# Substitutions at a nanobody interface with endonuclease III

A glutamate stands out near the C-terminus of endonuclease III, a bacterial DNA repair enzyme and the target here. It lies in a short acidic stretch within a largely helical site that also offers hydrophobic and basic side chains. Every structure and binding outcome described below comes from prediction, and none from measurement.

Target sequence: MLSKAKVNIILSILEEMYPVAECSLDFDGNDFHFLVRAILSAQCTDKRVNEVTKTLFDKYPSVSSFAQAQQEALAKDIKTCGLYNSKSRNIIKTSQILEEMYDGQIPIESEDLESLPGVGRKVANLIRGELFSIPAVVVDTHCMRVAKRLDFADSDQPLRVEKDLSSCVPKDKWITLGHRFVAHGRALCSARSPKCNSCALEEVCKYGRSQARKR

Starting nanobody: QVQLQESGGGLVQAGGSLTLSCAVSGLTYELLLQGWFRQAPGKEREFVAAISIERGRKYYTDSVKGRFTISRDNAKNTVFLQMNSLKPEDTAVYYCAALILIVDDDGEILDDELYWGQGTQVTVSS

A model of the two together, with the target as the first chain:
């Protein structure tokens, strides 16, 4: 477990490496559109989700329009995001629940969000952080890999990694932490060929120092 | 034994400058990084600045960027913190820190560890 002092050093370096720490899913000012994008992002790149949704909300502008959508038509509209049969079904059912139980509004509480079809822990944390500015740690595969290599966590279970990060990272940095870990995992800290010798974190990274000594 | 010796603290008027220094001696393991933390009364110790040993990379917390400059004399294992445009909010005990890599007899990495100096008081009067 990293000391608070070492965590602060690592976070300061990450902030310099990735000064812009924003979600890469588009936001058009409509909270529900963002929820749809978040559901579509399962096993799909944010770039592809943004591409599909450029025209999607012209056809389905509202919660009500998705709640009344025909699944086959919606599945065709989102086909390139993959898993389109389950995603279309989940978006329609989630929209119906939002109308019936939440007056067309996105609920704030984790339990209510996670009860929505297509909304698991990762999506619920993303919604809370991005739409409501509630501190939350979003754990994806990049976050898990980077957290393990930096010695923040030693688990393959996303909930355990979330807990380990939450226990040592200041709460006001939780939202941006996930975005910086994603950026790092894409830019330098890849699964197969991490660029440790070009990484500003190498000298403070347990994994990075281990790789350097083998050279 | 690793020993960290700070100097350079004191009382200064707002807008003034101070230079802190810290020498590290007694190294038996690889020194990775030297830096500075500070602790104001009633607050937790916070990161200020650091410099990596091998590559000379410099890191700063946001509140000191543009005002503080970290540097190092490699021959003496001595780190310096030039503090300019000082504000009352910079008042704290400043601690030198050294991150040291711990290896076993076969050269395998066991851990790394932060070592601390005793601290030097910096007081910025308004």
């Amino acid at each position: 477990m990293l000391s608070k002092a070492k965590v602060n050093i690592i976070l300061s370096i990450l902030e310099e490496m990735y000064p812009v720490a924003e979600c890469s899913l588009d936001f058009d000012g409509n909270d529900f559109h963002f929820l749809v994008r978040a559901i579509l992002s399962a096993q799909c790149t944010d770039k592809r989700v943004n591409e599909v949704t450029k025209t999607l909300f012209d056809k389905y502008p509202s919660v009500s329009s998705f709640a009344q959508a025909q699944q086959e038509a919606l599945a065709k509209d989102i086909k390139t995001c993959g898993l389109y049969n389950s995603k279309s079904r989940n978006i329609i059912k989630t929209s119906q629940i939002l109308e019936e139980m939440y007056d067309g509004q996105i609920p704030i509480e984790s339990e209510d969000l996670e009860s929505l079809p297509g909304v698991g822990r990762k999506v619920a944390n993303l919604i809370r952080g991005e739409l409501f500015s509630i501190p939350a740690v979003v754990v994806d595969t990049h976050c898990m890999r980077v957290a393990k290599r930096l010695d923040f966590a030693d688990s393959d279970q996303p909930l355990r990694v979330e807990k380990d990060l939450s226990s040592c990272v200041p709460k006001d940095k939780w939202i941006t932490l996930g975005h910086r870990f994603v950026a790092h995992g894409r830019a330098l800290c890849s699964a197969r060929s991490p660029k440790c010798n070009s990484c500003a974190l190498e000298e403070v990274c347990k994994y990075g120092r281990s790789q350097a000594r083998k050279r | 034994q690793v020993q960290l010796q700070e100097s350079g603290g004191g009382l200064v008027q707002a807008g003034g400058s101070l230079t802190l220094s810290c020498a590290v001696s007694g190294l038996t393991y690889e020194l990775l990084l030297q830096g500075w933390f500070r602790q104001a009364p009633g607050k937790e110790r916070e990161f200020v600045a650091a410099i990596s040993i091998e590559r000379g990379r410099k890191y700063y917390t946001d509140s000191v960027k543009g005002r503080f400059t970290i540097s190092r004399d490699n021959a003496k294992n001595t780190v310096f913190l030039q503090m300019n445009s000082l504000k009352p909010e910079d008042t704290a005990v400043y601690y030198c820190a050294a991150l040291i890599l711990i290896v076993d007899d076969d050269g395998e990495i066991l851990d790394d560890e932060l070592y601390w100096g005793q601290g030097t008081q910096v007081t910025v009067s308004s």

Numbering runs sequentially along each chain, without an antibody scheme. At the outset, that glutamate, target Glu203, faces the binder's CDR2. The binder's framework covers target Ala5 and Ile9, while CDR1 and CDR3 reach target Arg209 and Arg213. Each mutant is made from, and compared with, the best binder so far, called the parent.

## p.Leu32His/p.Ile53Pro/p.Ile109Leu

Under p.Leu32His/p.Ile53Pro/p.Ile109Leu, predicted affinity goes down sharply. In the parent, Leu32 rests against target Arg209, Ile109 lies along target Arg209, Ser210 and Arg213, and Ile53 grazes target Glu203. The mutant cannot be placed reliably, so disturbed packing and a proline-strained CDR2 are only possible explanations. The parent is kept.

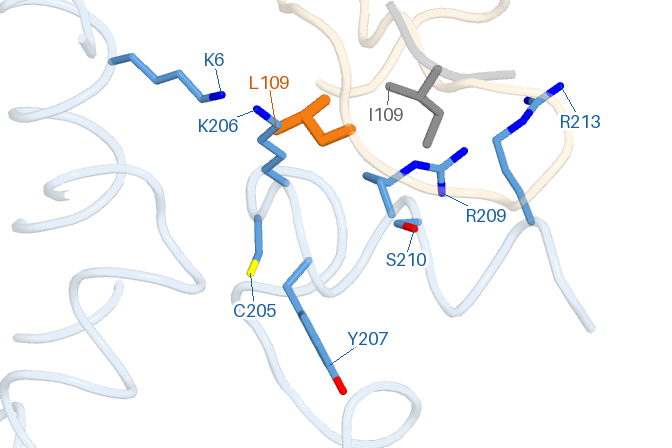
The p.Ile109Leu substitution, laid onto the parent's pose, with the old side chain gray, the new one orange and target residues, including Arg209, Ser210 and Arg213, blue. These views use one predicted model apiece and draw its polar contacts as dashes; the text follows the consensus of the predictions, so the two can differ.

## p.Lys58Arg/p.Leu99Phe/p.Gly107Trp

For p.Lys58Arg/p.Leu99Phe/p.Gly107Trp, the model expects binding to fall steeply. The parent's Lys58 makes no lasting contact, but in CDR3 Leu99 touches target Val204 and Gly107 forms a backbone hydrogen bond with target Arg213. Aromatic rings may crowd these positions, although no dependable complex emerges to show it. The mutant is dropped.

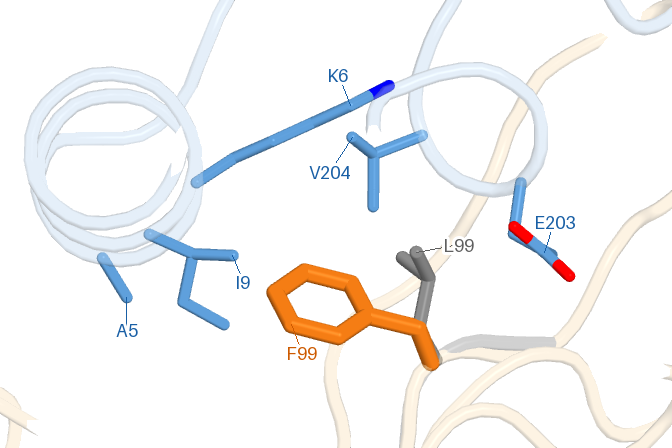
The p.Leu99Phe substitution near target Ala5, Ile9 and Val204.

## p.Leu33Ala/p.Ser52His/p.Gly107Glu

Were the binder to take on p.Leu33Ala/p.Ser52His/p.Gly107Glu, the predicted result would be a large loss of binding. The parent, which stays, has Leu33 brushing target Ile9 and Val204, and Ser52 hydrogen bonding to target Glu203. Its Gly107 is again replaced, hinting that the backbone contact with target Arg213 needs glycine's flexibility, but the mutant's position is uncertain and no substitution is isolated.

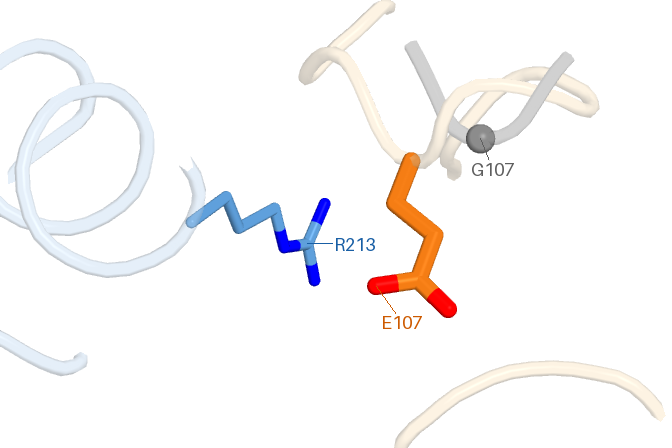
The p.Gly107Glu substitution beside target Arg213.

## p.Leu32Lys/p.Gly107Val/p.Leu114Ala

The binder is modified through p.Leu32Lys/p.Gly107Val/p.Leu114Ala, and its computed affinity falls far below the parent's. Lys32 would bring positive charge to target Arg209, Val107 would restrict the backbone, and Ala114 would shorten a side chain that covers target Ala5 and Lys6. Without a trustworthy bound structure these remain inferences. None of the substitutions is kept.

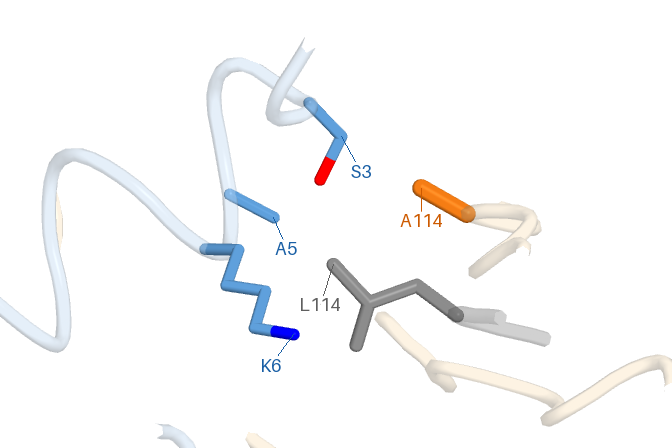
The p.Leu114Ala substitution with target Ser3, Ala5 and Lys6.

## p.Asp106Gly/p.Leu110Val

Under p.Asp106Gly/p.Leu110Val, modelled affinity holds steady. Neither CDR3 position engages the target consistently before or after, which probably explains the tolerance. The starting design remains the parent.

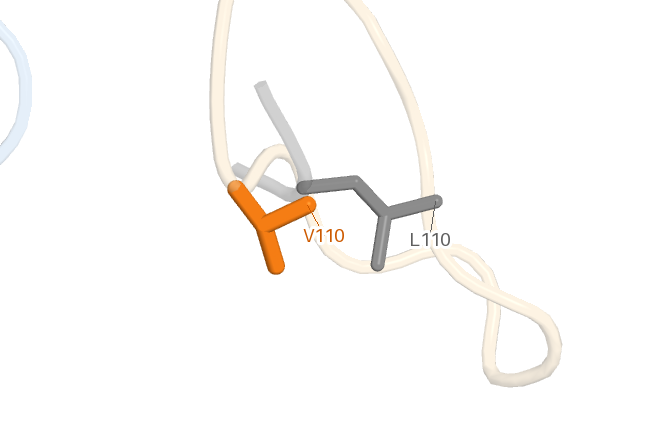
The p.Leu110Val substitution, with no target residue near enough to draw.

## p.Asp105Ser/p.Glu108Asn

For p.Asp105Ser/p.Glu108Asn, the model expects binding to rise. Acidic CDR3 side chains become neutral, yet neither position holds a stable contact in either form, so direct contacts do not explain the gain. Elsewhere, target Arg209 trades its salt bridge with binder Glu30 for one with binder Asp112 and gains packing from binder Leu101, while binder Arg55 stops leaning on target Asn197. The loop may settle differently. This mutant becomes the parent.

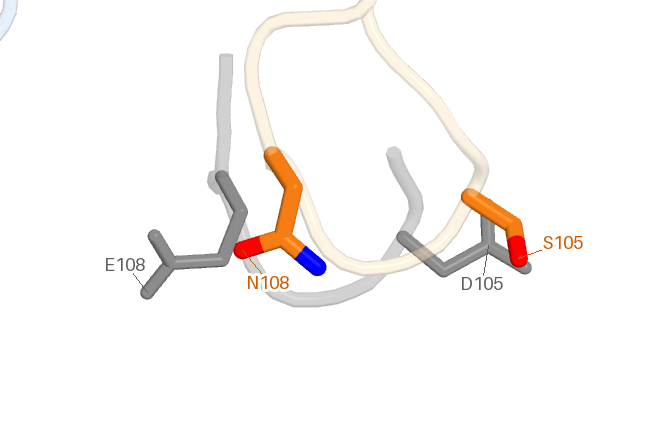
The p.Asp105Ser/p.Glu108Asn substitutions, with no target residue within drawing range.

## p.Ser52Ile/p.Arg57Leu

Were the binder to take on p.Ser52Ile/p.Arg57Leu, the result would be an improvement in predicted binding. In CDR2, Ile52 lies against target Glu203 where serine offered a hydrogen bond. Leu57 stays against target Ala200 but gives up arginine's bonds to target Glu203 and the Cys199 backbone.

Binder Arg55 takes over, leaving target Asn197 and Glu202 to form a salt bridge with Glu203 and hydrogen bonds to the Cys199 and Ala200 backbone. The pair may thus add nonpolar packing while the target's polar groups stay satisfied. Both substitutions are carried forward.

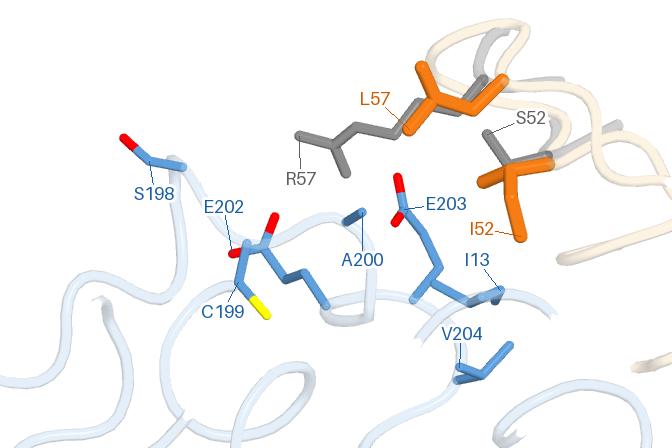
The p.Ser52Ile/p.Arg57Leu substitutions facing target Cys199, Ala200 and Glu203.

## p.Arg55Lys/p.Leu114Thr

With the binder modified through p.Arg55Lys/p.Leu114Thr, its expected affinity falls heavily. Lys55 pairs with target Glu202 and still touches Glu203, but loses the Glu203 salt bridge and the bonds to the Cys199 and Ala200 backbone. Thr114 exchanges packing against target Ala5 and Lys6 for a hydrogen bond to target Ser3. Losing either arginine's broad hydrogen-bonding group or leucine's nonpolar surface could be responsible. The parent stands.

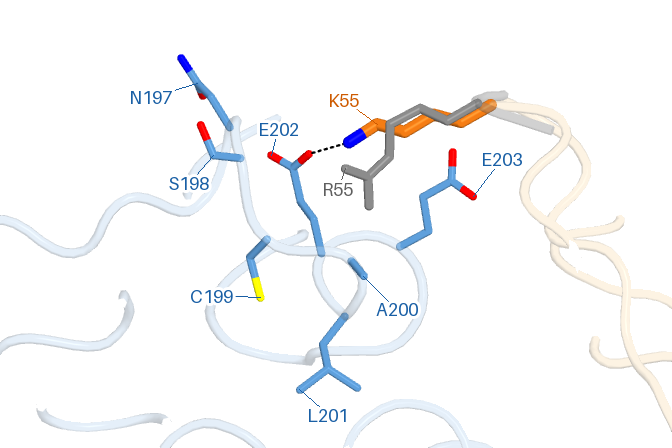
The p.Arg55Lys substitution among target Cys199, Ala200, Glu202 and Glu203.

## p.Leu99Thr/p.Asp111Glu

Under p.Leu99Thr/p.Asp111Glu, predicted affinity goes down markedly. The parent's Leu99 only skims target Val204, as its Asp111 does target Arg209, and the mutant finds no convincing placement. Such light contacts do not account for so large a loss. The parent is retained.

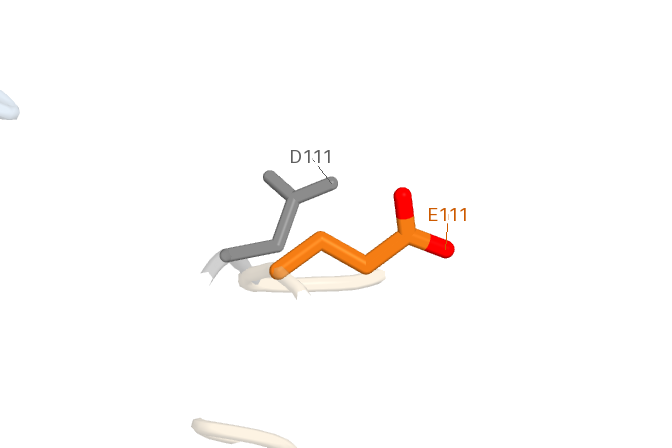
The p.Asp111Glu substitution laid onto the parent's pose, with no target residue close enough to show.

## p.Glu30Lys/p.Leu99Val

For p.Glu30Lys/p.Leu99Val, the model expects binding to fall greatly. Glu30 in CDR1 forms a salt bridge with target Arg213, which lysine could turn into repulsion, and valine shortens the binder side chain near target Val204. The mutant's binding mode is unresolved, so the blame cannot be divided. Both substitutions are discarded.

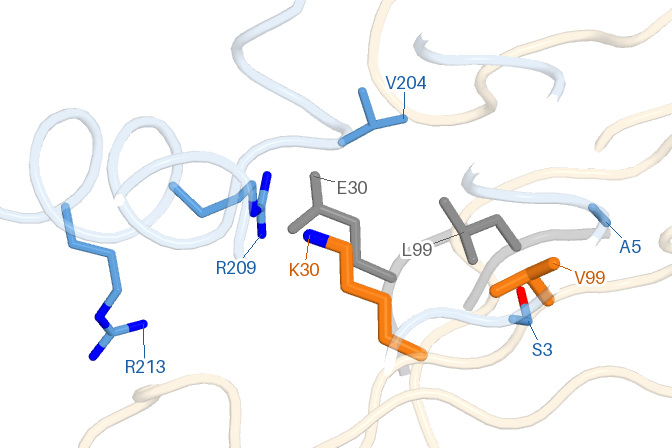
The p.Glu30Lys/p.Leu99Val substitutions with target Val204, Arg209 and Arg213.

## p.Ile52Thr/p.Asp112Glu

Were the binder to adopt p.Ile52Thr/p.Asp112Glu, the computed result would be a severe loss of binding. Locally little looks amiss: Thr52 adds a hydrogen bond to target Glu203, and Glu112 keeps the salt bridges to target Lys6 and Arg209. However, binder Arg55 shifts toward target Glu202, losing its Glu203 salt bridge and Ala200 backbone bond, and binder Tyr59 leaves target Glu16 to bond to that backbone. This rearrangement may outweigh the new hydrogen bonds. The parent is unchanged.

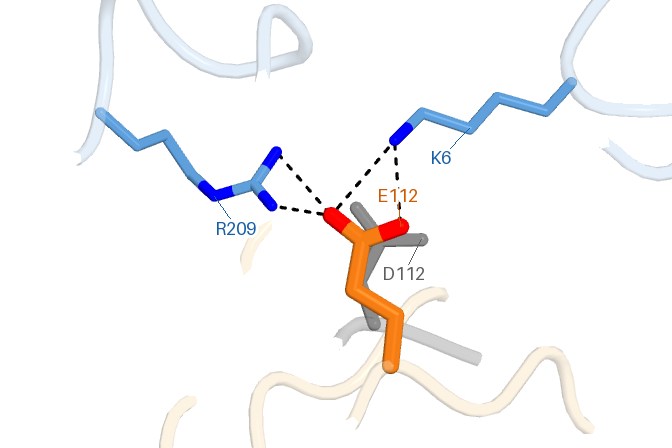
The p.Asp112Glu substitution with target Lys6 and Arg209.

## p.Ile52Val/p.Tyr59Arg

The binder is altered through p.Ile52Val/p.Tyr59Arg, and its modelled affinity falls sharply. In the parent, Ile52 meets target Glu203 and Tyr59 lies across target Ile13 and Glu16. Valine offers less surface, and arginine may be a poor replacement for a ring against isoleucine, though no reliable complex supports either reading. The mutant is set aside.

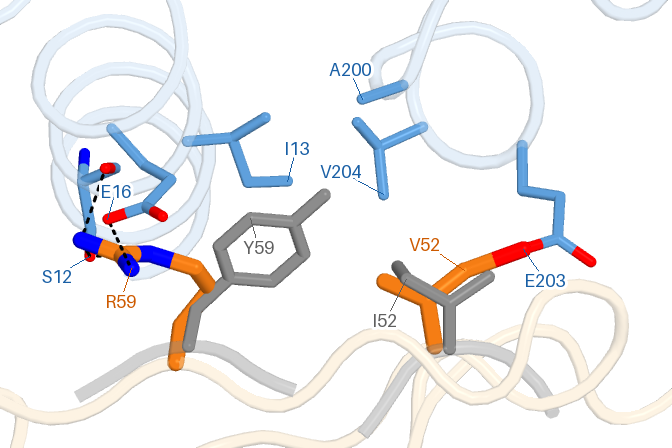
The p.Ile52Val/p.Tyr59Arg substitutions near target Ile13, Glu16 and Glu203.

## p.Glu54Lys/p.Leu57Ser/p.Leu114Phe

Under p.Glu54Lys/p.Leu57Ser/p.Leu114Phe, predicted affinity goes up. Lys54 rests against target Glu203, where glutamate had placed a like charge. Phe114 keeps contact with target Ala5 and Lys6 and extends to Ile9, whereas Ser57 lets go of target Ala200. Binder Arg55 loses its bond to the target's Ala200 backbone but regains Glu202 and the Asn197 backbone. Relieved repulsion and wider hydrophobic cover are both plausible, inseparable causes. All three substitutions enter the parent.

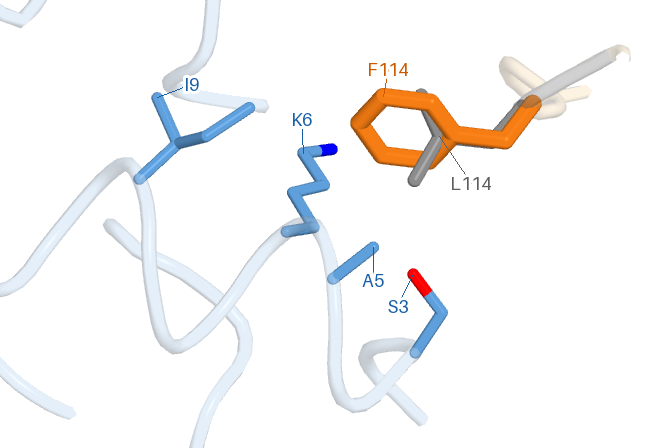
The p.Leu114Phe substitution beside target Ala5, Lys6 and Ile9.

## p.Leu33Ala/p.Lys58Thr/p.Asp106Gly

For p.Leu33Ala/p.Lys58Thr/p.Asp106Gly, the model expects binding to hold. Ala33 no longer reaches target Ile9, but binder Ala50 now does, and binder Phe47 picks up target Asn8, perhaps in compensation. Binder positions 58 and 106 still make no lasting contact. The parent is kept.

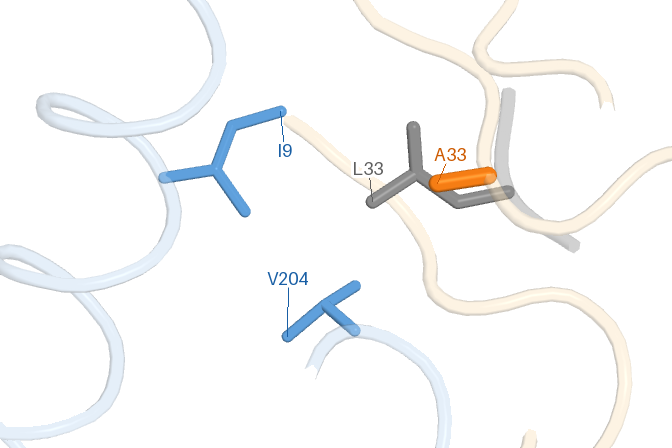
The p.Leu33Ala substitution with target Ile9 and Val204.

## p.Glu30Pro/p.Leu101Gly/p.Asp106Gly

Were the binder to take on p.Glu30Pro/p.Leu101Gly/p.Asp106Gly, predicted binding would be essentially unchanged. In this parent Glu30, like Asp106, has no regular target partner to lose. Gly101 gives up contact with target Arg209, and binder Asn108 replaces Ile109 against target Arg213, suggesting an adaptable edge of the interface. The substitutions are not adopted.

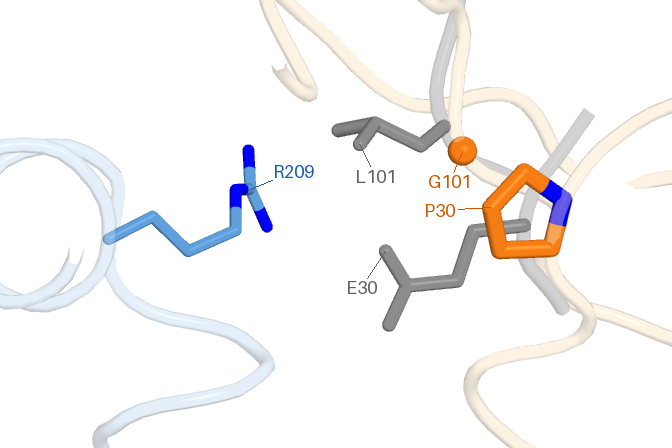
The p.Glu30Pro/p.Leu101Gly substitutions near target Arg209.

## p.Glu30Pro/p.Leu101Gly

When the binder is modified through p.Glu30Pro/p.Leu101Gly alone, its computed affinity holds steady. Gly101 again loses target Arg209, but binder Ile109 moves onto it as binder Asn108 covers target Arg213. The matching outcome with and without p.Asp106Gly implies that this substitution matters little here. The parent stays.

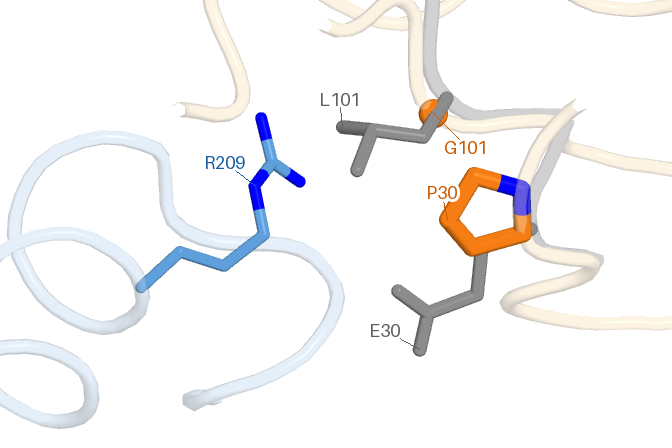
Target Arg209 shown with the p.Glu30Pro/p.Leu101Gly substitutions.

## What the predictions favor

The best design overall is p.Ser52Ile/p.Glu54Lys/p.Arg57Ser/p.Asp105Ser/p.Glu108Asn/p.Leu114Phe. It is predicted to bind far better than the starting nanobody, through a confidently modelled interface.

Its sequence: QVQLQESGGGLVQAGGSLTLSCAVSGLTYELLLQGWFRQAPGKEREFVAAIIIKRGSKYYTDSVKGRFTISRDNAKNTVFLQMNSLKPEDTAVYYCAALILIVDSDGNILDDEFYWGQGTQVTVSS

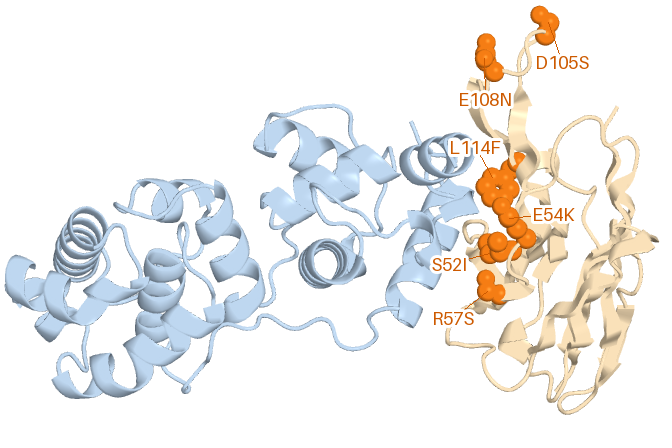
The whole final complex, with the target pale blue, the binder pale orange and side chains that differ from the start as orange spheres.

Around target Glu202 and Glu203, the predictions favor a binder with arginine at 55, able to reach both acidic side chains and the nearby backbone, supported by isoleucine at 52 and lysine in place of an acid at 54. Along the target's N-terminal helix they favor broad nonpolar cover: binder Phe37, Phe47, Phe114 and Trp116 around target Ala5 and Ile9, and binder Tyr59 over target Ile13. At the basic patch, binder Asp112 bridges target Lys6 and Arg209, binder Leu32 and Ile109 lie against the arginines, and binder Gly107 bonds to target Arg213. Neutral side chains are preferred at binder positions 105 and 108, taken together.

The predictions disfavor mutants that replace the binder's Gly107, Leu99 or Arg55, or shrink residue 114, whereas changes at 101, 106 and 110 are tolerated. Because the substitutions come in groups, each preference for a single position remains an inference.